The target is the addiction module toxin RelE, from Acidobacteriota.

Target sequence: MSAVISYTSVYEKRVGKILRHEEQEAMELHVADNPERHPLVPGTGGVRKARWGRRGKGKRAGVRVIYFYRSTADVVYFLDIYAKSEKEDLTPADKQELKELVNRLRGIQ

Starting binder: MTEEERVHAMRAFLETLSDEEVDEGIEILRAIRAKGPDALTHDQRIALRNLLATRQARRRRAAAQQ

In silico complex, binder last:
């Protein structure tokens, strides 16, 4: 059926400051509907970054959604979210932290 | 409870629900959320999102069979 949705504490703390409830719902449903559509982030062991526009029409650089889709369990882990205005891109240190998180999510089984 | 166990339990629960029960769960949780910014617990927020995802997937499957 659909992928199960799960949150990290980082994502949960940040998402409410960036997206209204209805937009968060729409964004999360969009990701969960086709979780392999969005680009992989190199060096993270499977983390993906989705672009999301906060305002109506057109694509604006606005929000980046960081998630891990574990295909064997069909679950989307929302890991982080940030406004483009606050952060240009993931740093090498960010990617290493995400890789370690992914390893823990896979090994927690 | 491990994360894997939480995912498994959520999936098993959602699979027991009728379309009507999914719709009712969404209505109930949205009504609670409307009472204030922190009215839903963590588990209730997760449940709401998974009920919405379940409804969307069931609707897409039904449309694809027509």
């Amino acid at each position: 059926m659909s992928a199960v949705i799960s949150y990290t504490s980082v994502y949960e703390k940040r998402v409410g400051k960036i997206l209204r409830h209805e937009e968060q719902e729409a964004m999360e449903l969009h990701v969960a509907d086709n979780p392999e559509r969005h680009p992989l982030v190199p060096g993270t062991g499977g983390v993906r970054k989705a672009r999301w526009g906060r305002r109506g029409k057109g694509k604006r650089a606005g929000v980046r959604v960081i998630y891990f889709y574990r295909s064997t369990a069909d679950v989307v882990y929302f890991l982080d979210i940030y406004a483009k205005s606050e952060k240009e891109d993931l740093t090498p240190a960010d990617k290493q932290e995400l890789k370690e998180l992914v390893n823990r999510l896979r090994g927690i089984q | 409870m491990t994360e894997e166990e939480r995912v498994h339990a959520m999936r098993a629960f959602l699979e027991t629900l009728s379309d009507e029960e999914v719709d009712e769960g969404i209505e109930i949780l949205r009504a609670i959320r409307a009472k204030g910014p922190d009215a839903l617990t963590h588990d209730q927020r997760i449940a709401l999102r998974n009920l919405l995802a379940t409804r969307q997937a069931r609707r897409r499957r039904a449309a694809a069979q027509q």

All structures here are computed, and every effect on binding is an estimate from them that no experiment has tested.

## Trial 1: position 57

We begin in the binder's third helix with p.Ala57Val, where the alanine rests against the target's Ser2. This mutation is predicted to boost binding greatly, and it becomes the running best. Valine reaches the target's Met1 and Ala3, while the binder's Leu14 and Glu15 also engage that end of the chain. A little more nonpolar bulk probably helps settle the target's N-terminus.

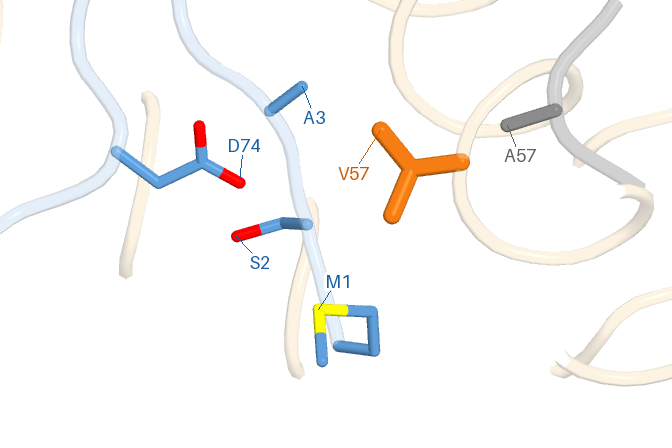
The p.Ala57Val site, with the old side chain in gray, the new one in orange, and target residues Met1, Ser2, Ala3 and Asp74 in blue. These views use one predicted model apiece and draw its polar contacts as dashes; some don't hold up in repeat predictions, and the text doesn't count them.

## Trial 2: positions 49 and 58

Staying in that helix, we try p.Arg49Asn/p.Arg58Val. Arg49 hydrogen-bonds to the target's Gln24 and forms a salt bridge with its Glu28; Arg58 holds the backbone of its Met1. Predicted affinity decreases sharply, so we keep neither mutation. Asn49 hydrogen-bonds to the target's Tyr7 and Glu28, but Val58 finds no lasting partner, and the first helix lets go of the target's N-terminus. That looser hold may explain the loss, though either mutation could contribute.

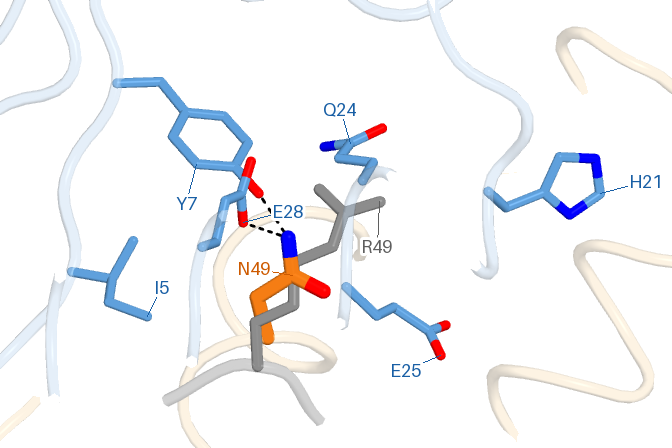
The p.Arg49Asn site, with target residues Tyr7, Gln24 and Glu28.

## Trial 3: positions 49 and 56

Now take p.Arg49Ala/p.Gln56Lys. Arg49 again starts beside the target's Gln24 and Glu28, while Gln56 touches its Asp33 and hydrogen-bonds to the backbone of its Leu29. The predicted effect is positive, and this pair joins the running best. The binder shifts, with Ala49 against the target's Ile5 and Lys56 against its Leu29. Perhaps a small residue lets the helix sit more comfortably, but we cannot divide the credit.

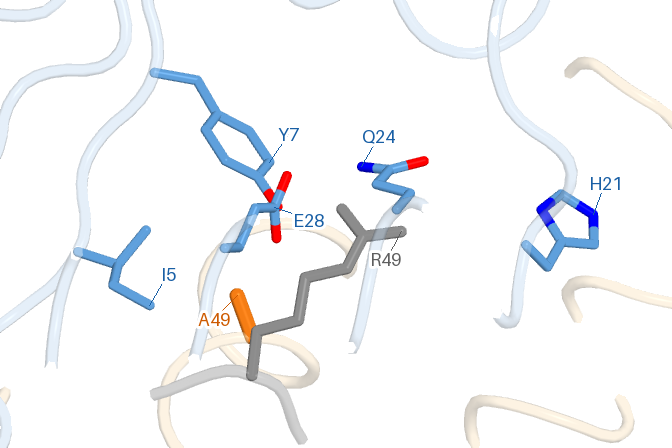
The p.Arg49Ala site, with target residues Ile5, Gln24 and Glu28.

## Trial 4: position 33

In the second helix, p.Arg33Ser replaces an arginine that lies against the target's His21 and pairs with its Glu25. We get a large predicted loss and leave the mutation behind. Serine keeps neither contact. Since nothing else was mutated, we can infer that arginine's reach and positive charge matter here.

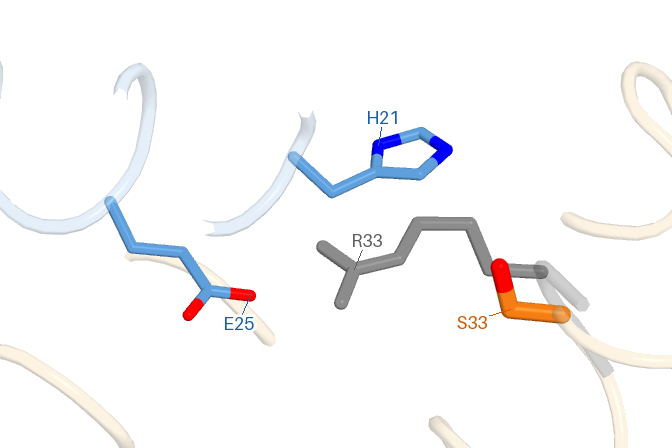
The p.Arg33Ser site, with target residues His21 and Glu25.

## Trial 5: positions 30 and 49

Next comes p.Arg30Thr/p.Ala49Asn. Arg30 makes another salt bridge to the target's Glu25, and Ala49 touches its Ile5. Together these are predicted to diminish binding severely, and the running best stands. The binder cannot be placed reliably, so we have no new contacts to read. Losing the charge at 30 and putting a polar group beside a nonpolar target residue are both plausible causes.

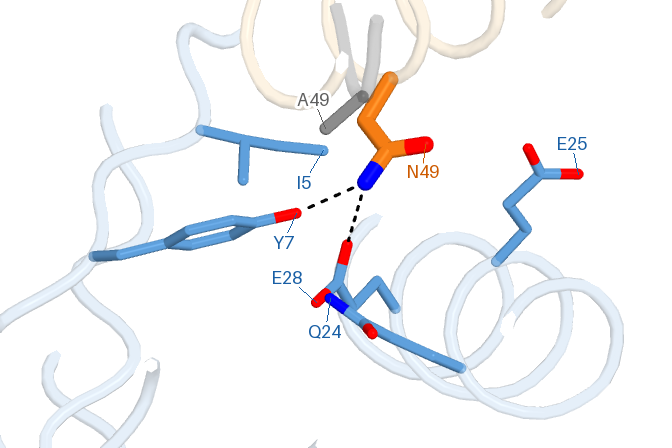
The p.Ala49Asn site, with target residues Ile5, Tyr7 and Glu28.

## Trial 6: positions 49 and 57

With p.Ala49Met/p.Val57Gln, we enlarge the third-helix residues touching the target's Ile5 and Ser2, respectively. Predicted affinity decreases, so both are set aside. Yet Met49 spreads across the target's Ile5, Glu25, Glu28 and Leu29, and Gln57 hydrogen-bonds to the backbone of its Met1 and Ser2. The contacts do not explain this result; notice that touching more need not mean fitting better.

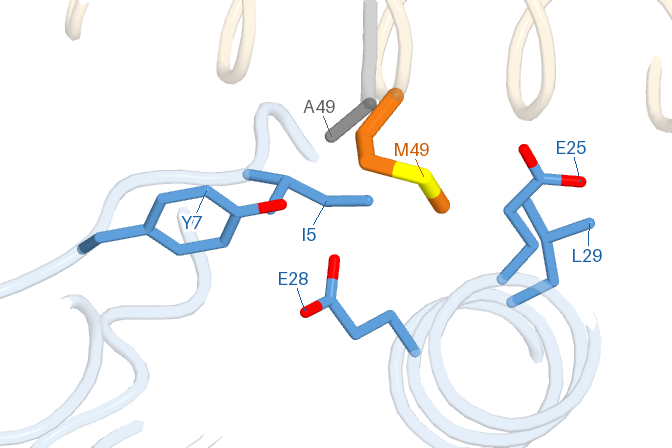
The p.Ala49Met site, with target residues Ile5, Glu25, Glu28 and Leu29.

## Trial 7: position 56

What about p.Lys56Tyr, where the lysine leans on the target's Leu29? Predicted binding is essentially unchanged, and we stay with lysine. Tyrosine keeps that contact and adds a hydrogen bond to the target's Asp33. The extra bond may be worth little because water can satisfy the same groups.

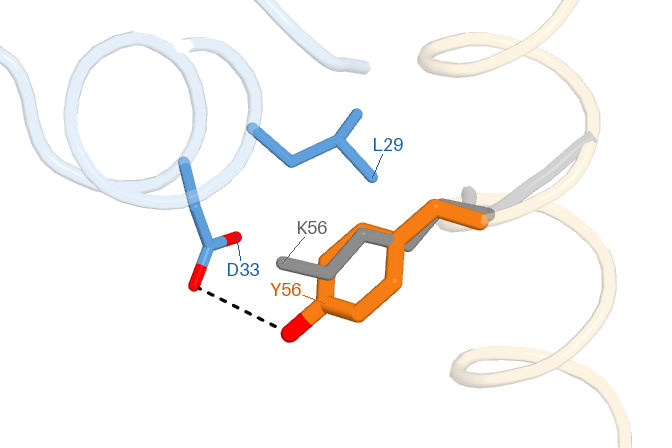
The p.Lys56Tyr site, with target residues Leu29 and Asp33.

## Trial 8: positions 11 and 48

Consider p.Arg11Gly/p.Leu48Val. Arg11, in the first helix, lies on the target's Val4 and hydrogen-bonds to the backbone of its Ala73 and Asp74. Leu48, in the third, only grazes its Glu25. The predicted effect is negative, and we keep the original residues. Gly11 loses those hydrogen bonds and scarcely meets the target's Val4, while Val48 makes no steady contact. Position 11 is the likelier cause, especially as glycine tends to destabilize helices, but it is not tested alone.

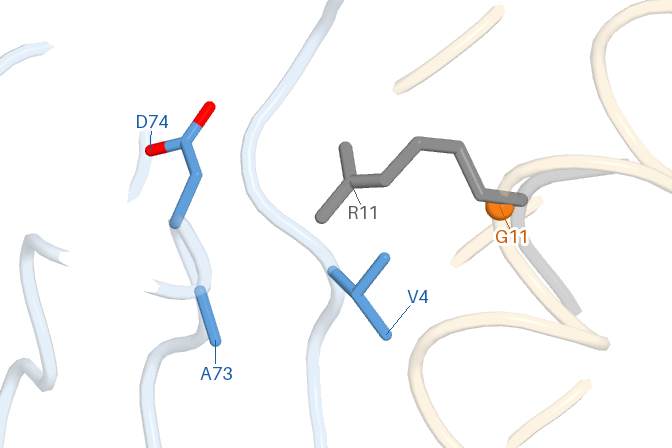
The p.Arg11Gly site, with target residues Val4, Ala73 and Asp74.

## Trial 9: positions 30 and 49

We return to the binder's partners for the target's Glu25 and Ile5 with p.Arg30Gln/p.Ala49Leu. The result is a large predicted loss, so neither goes forward. Gln30 falls out of contact, whereas Leu49 touches the target's Ile5, Tyr7, Glu28 and Leu29. The binder's Arg33 also leaves the target's His21. The missing salt bridge, crowding at 49, or both could be responsible.

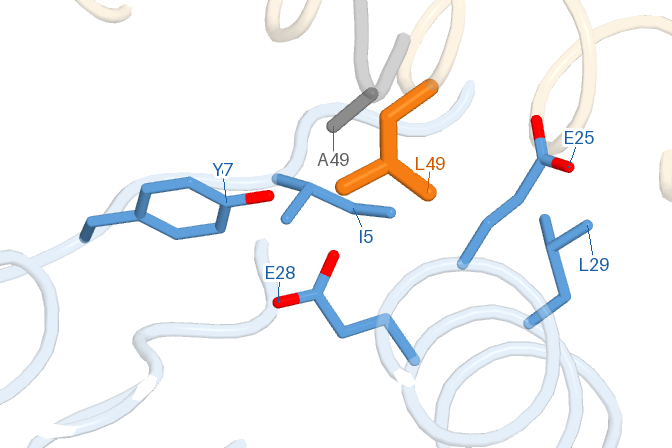
The p.Ala49Leu site, with target residues Ile5, Tyr7, Glu28 and Leu29.

## Trial 10: positions 11 and 30

In p.Arg11Lys/p.Arg30Lys, both charges are preserved. Recall that Arg11 meets the target's Val4, Ala73 and Asp74, and Arg30 its Glu25. Predicted affinity decreases steeply, and both arginines stay. Lys11 retains the target's Val4 and Ala73 but misses the backbone of its Asp74, and in this model Lys30 hardly reaches its Glu25. Arginine's branched tip may be needed at 11 to bridge neighboring backbone groups, although the two effects are entangled.

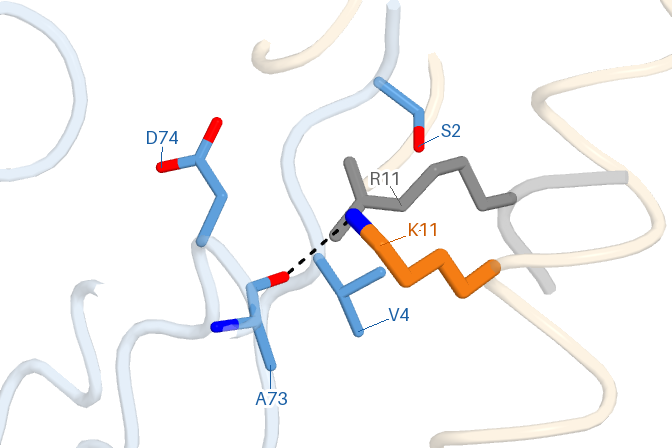
The p.Arg11Lys site, with target residues Val4, Ala73 and Asp74.

## Trial 11: positions 15 and 46

Our next pair is p.Glu15Leu/p.Ile46Glu. Glu15, in the first helix, currently has no steady partner; Ile46, in the third, rests on the target's Tyr7. This is predicted to boost binding, giving us a new running best. Leu15 meets the target's Met1, a nonpolar match. Glu46 stays against the target's Tyr7 and adds hydrogen bonds to that residue's backbone and to the neighboring Ser6. Either could help, with glutamate apparently well suited to the strand's exposed donors.

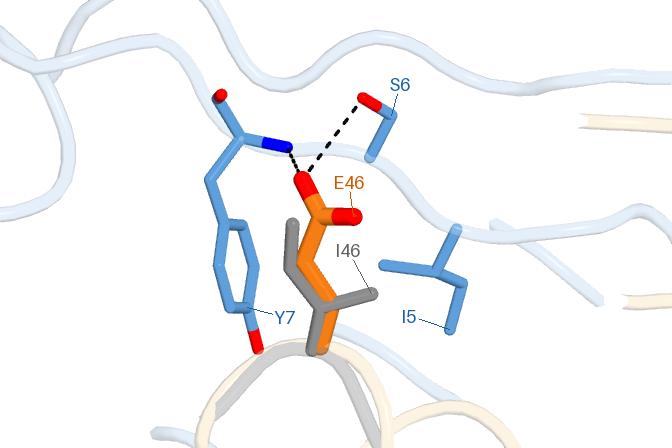
The p.Ile46Glu site, with target residues Ile5, Ser6 and Tyr7.

## Trial 12: positions 15 and 52

From there, p.Leu15Trp/p.Leu52Gln replaces leucines touching the target's Met1 and Glu25, respectively. We see a predicted loss and retain both leucines. Trp15 still contacts the target's Met1, and Gln52 even adds a hydrogen bond to its Glu25. The contacts offer no clear explanation, though burying a polar amide can cost more than its bond repays.

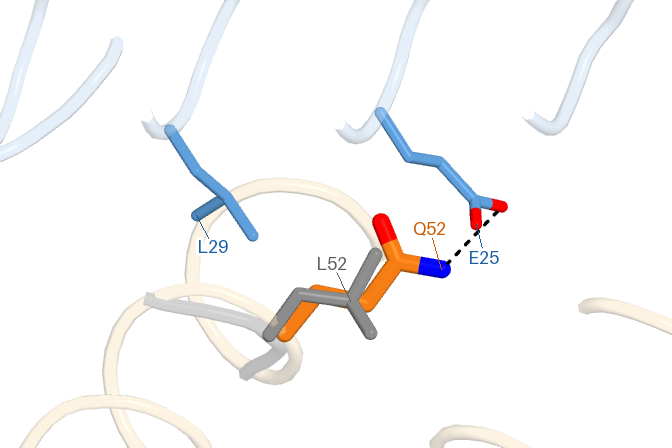
The p.Leu52Gln site, with target residues Glu25 and Leu29.

## Trial 13: positions 4 and 14

Both sites in p.Glu4Met/p.Leu14Glu lie in the first helix, where Glu4 brushes the target's Arg70 and Leu14 its Met1. The pair is predicted to diminish binding and is dropped. Met4 finds the target's Ala73, while Glu14 has no lasting contact. So little is lost at the interface that the cause is unclear; leucine may help support the binder's own fold.

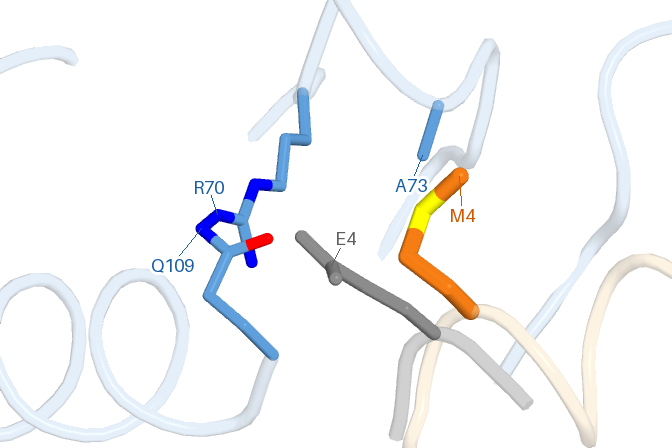
The p.Glu4Met site, with target residues Arg70, Ala73 and Gln109.

## Trial 14: positions 46 and 60

Back in the third helix, we try p.Glu46Lys/p.Arg60Ile. Glu46 hydrogen-bonds to the target's Ser6 and Tyr7, and Arg60 pairs with its Asp33. The predicted effect is negative, leaving the running best as it is. Lys46 still touches the target's Tyr7 but cannot accept hydrogen bonds, and Ile60 loses the salt bridge. Both losses plausibly contribute.

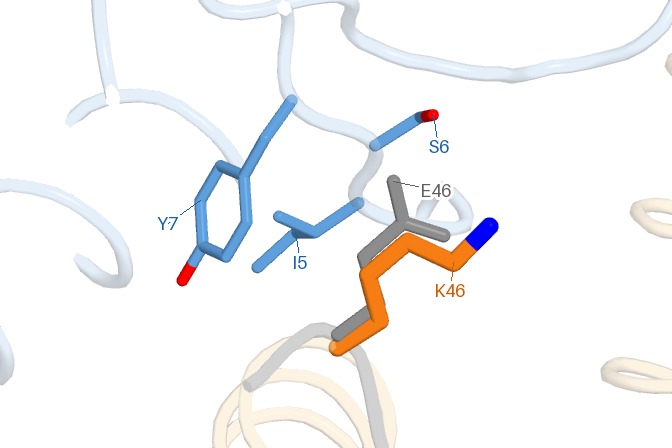
The p.Glu46Lys site, with target residues Ile5, Ser6 and Tyr7.

## Trial 15: position 56

With p.Lys56Val, we revisit the lysine lying against the target's Leu29. Predicted affinity holds about level, so lysine remains. Valine makes the same contact, as tyrosine did, suggesting that some nonpolar surface suffices here and the charge is dispensable.

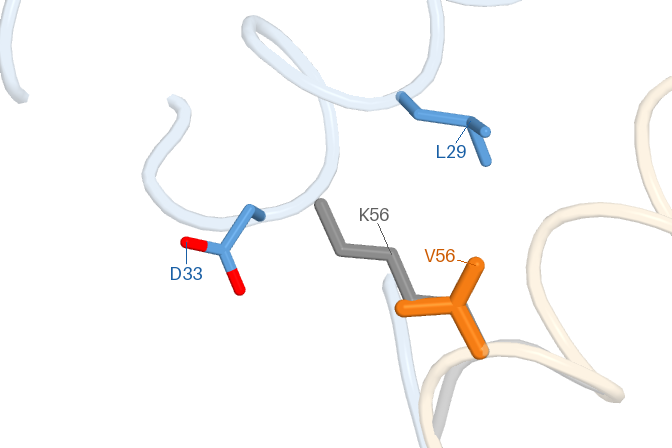
The p.Lys56Val site, with target residues Leu29 and Asp33.

## Trial 16: positions 15 and 30

Now consider p.Leu15Tyr/p.Arg30Lys, changing Leu15 beside the target's Met1 and Arg30 opposite its Glu25. The predicted effect is neutral, and we adopt neither. Tyr15 only skims the target's Met1, but this time Lys30 keeps the salt bridge. So lysine can apparently serve at 30, which points toward position 11, or the combination, as the problem in trial 10.

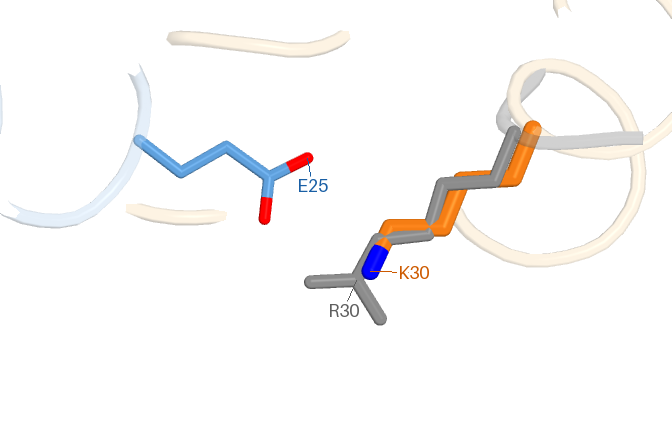
The p.Arg30Lys site, with target residue Glu25.

## What the target wants

The overall best comes from trial 11 and carries p.Glu15Leu/p.Ile46Glu/p.Arg49Ala/p.Gln56Lys/p.Ala57Val. It shows a large predicted gain over the start, with a confidently modeled interface.

Final binder: MTEEERVHAMRAFLLTLSDEEVDEGIEILRAIRAKGPDALTHDQREALANLLATRKVRRRRAAAQQ

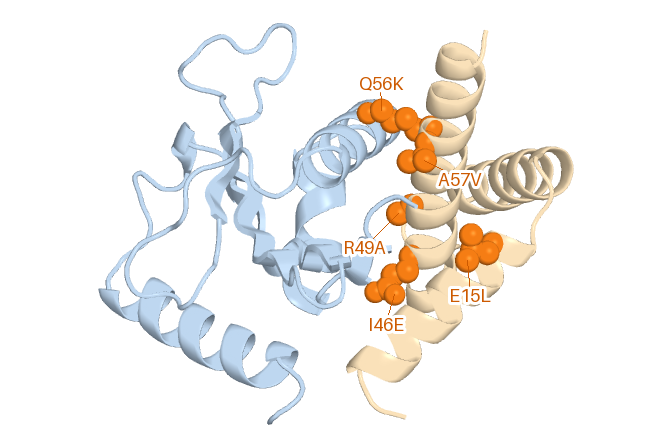
The final complex, with the target in pale blue, the binder in pale orange, and side chains that differ from the start as orange spheres.

The predictions favor positive charge facing the target's Glu25: arginine at binder position 33, and arginine or lysine at 30. They also favor Arg11 reaching the backbone of the target's Ala73 and Asp74. Along the target's N-terminus and first strand, the preferred binder residues are valine at 57, leucine at 15, a small alanine at 49 and a hydrogen-bond-accepting glutamate at 46. Of those, only Val57 was tested alone.

The binder's Leu52 and Arg60 look worth keeping, on the evidence of paired mutations, while position 56 accepts lysine, tyrosine or valine. Its Val7, Met10 and Asn50 contact the target's first strand, and His42 and Arg45 engage the target's Glu12, but none of these was varied.

The predictions argue against short or neutral side chains at 30 and 33 and against replacing Arg11. More tentatively, they disfavor enlarging Ala49, even when a bigger side chain touches more of the target.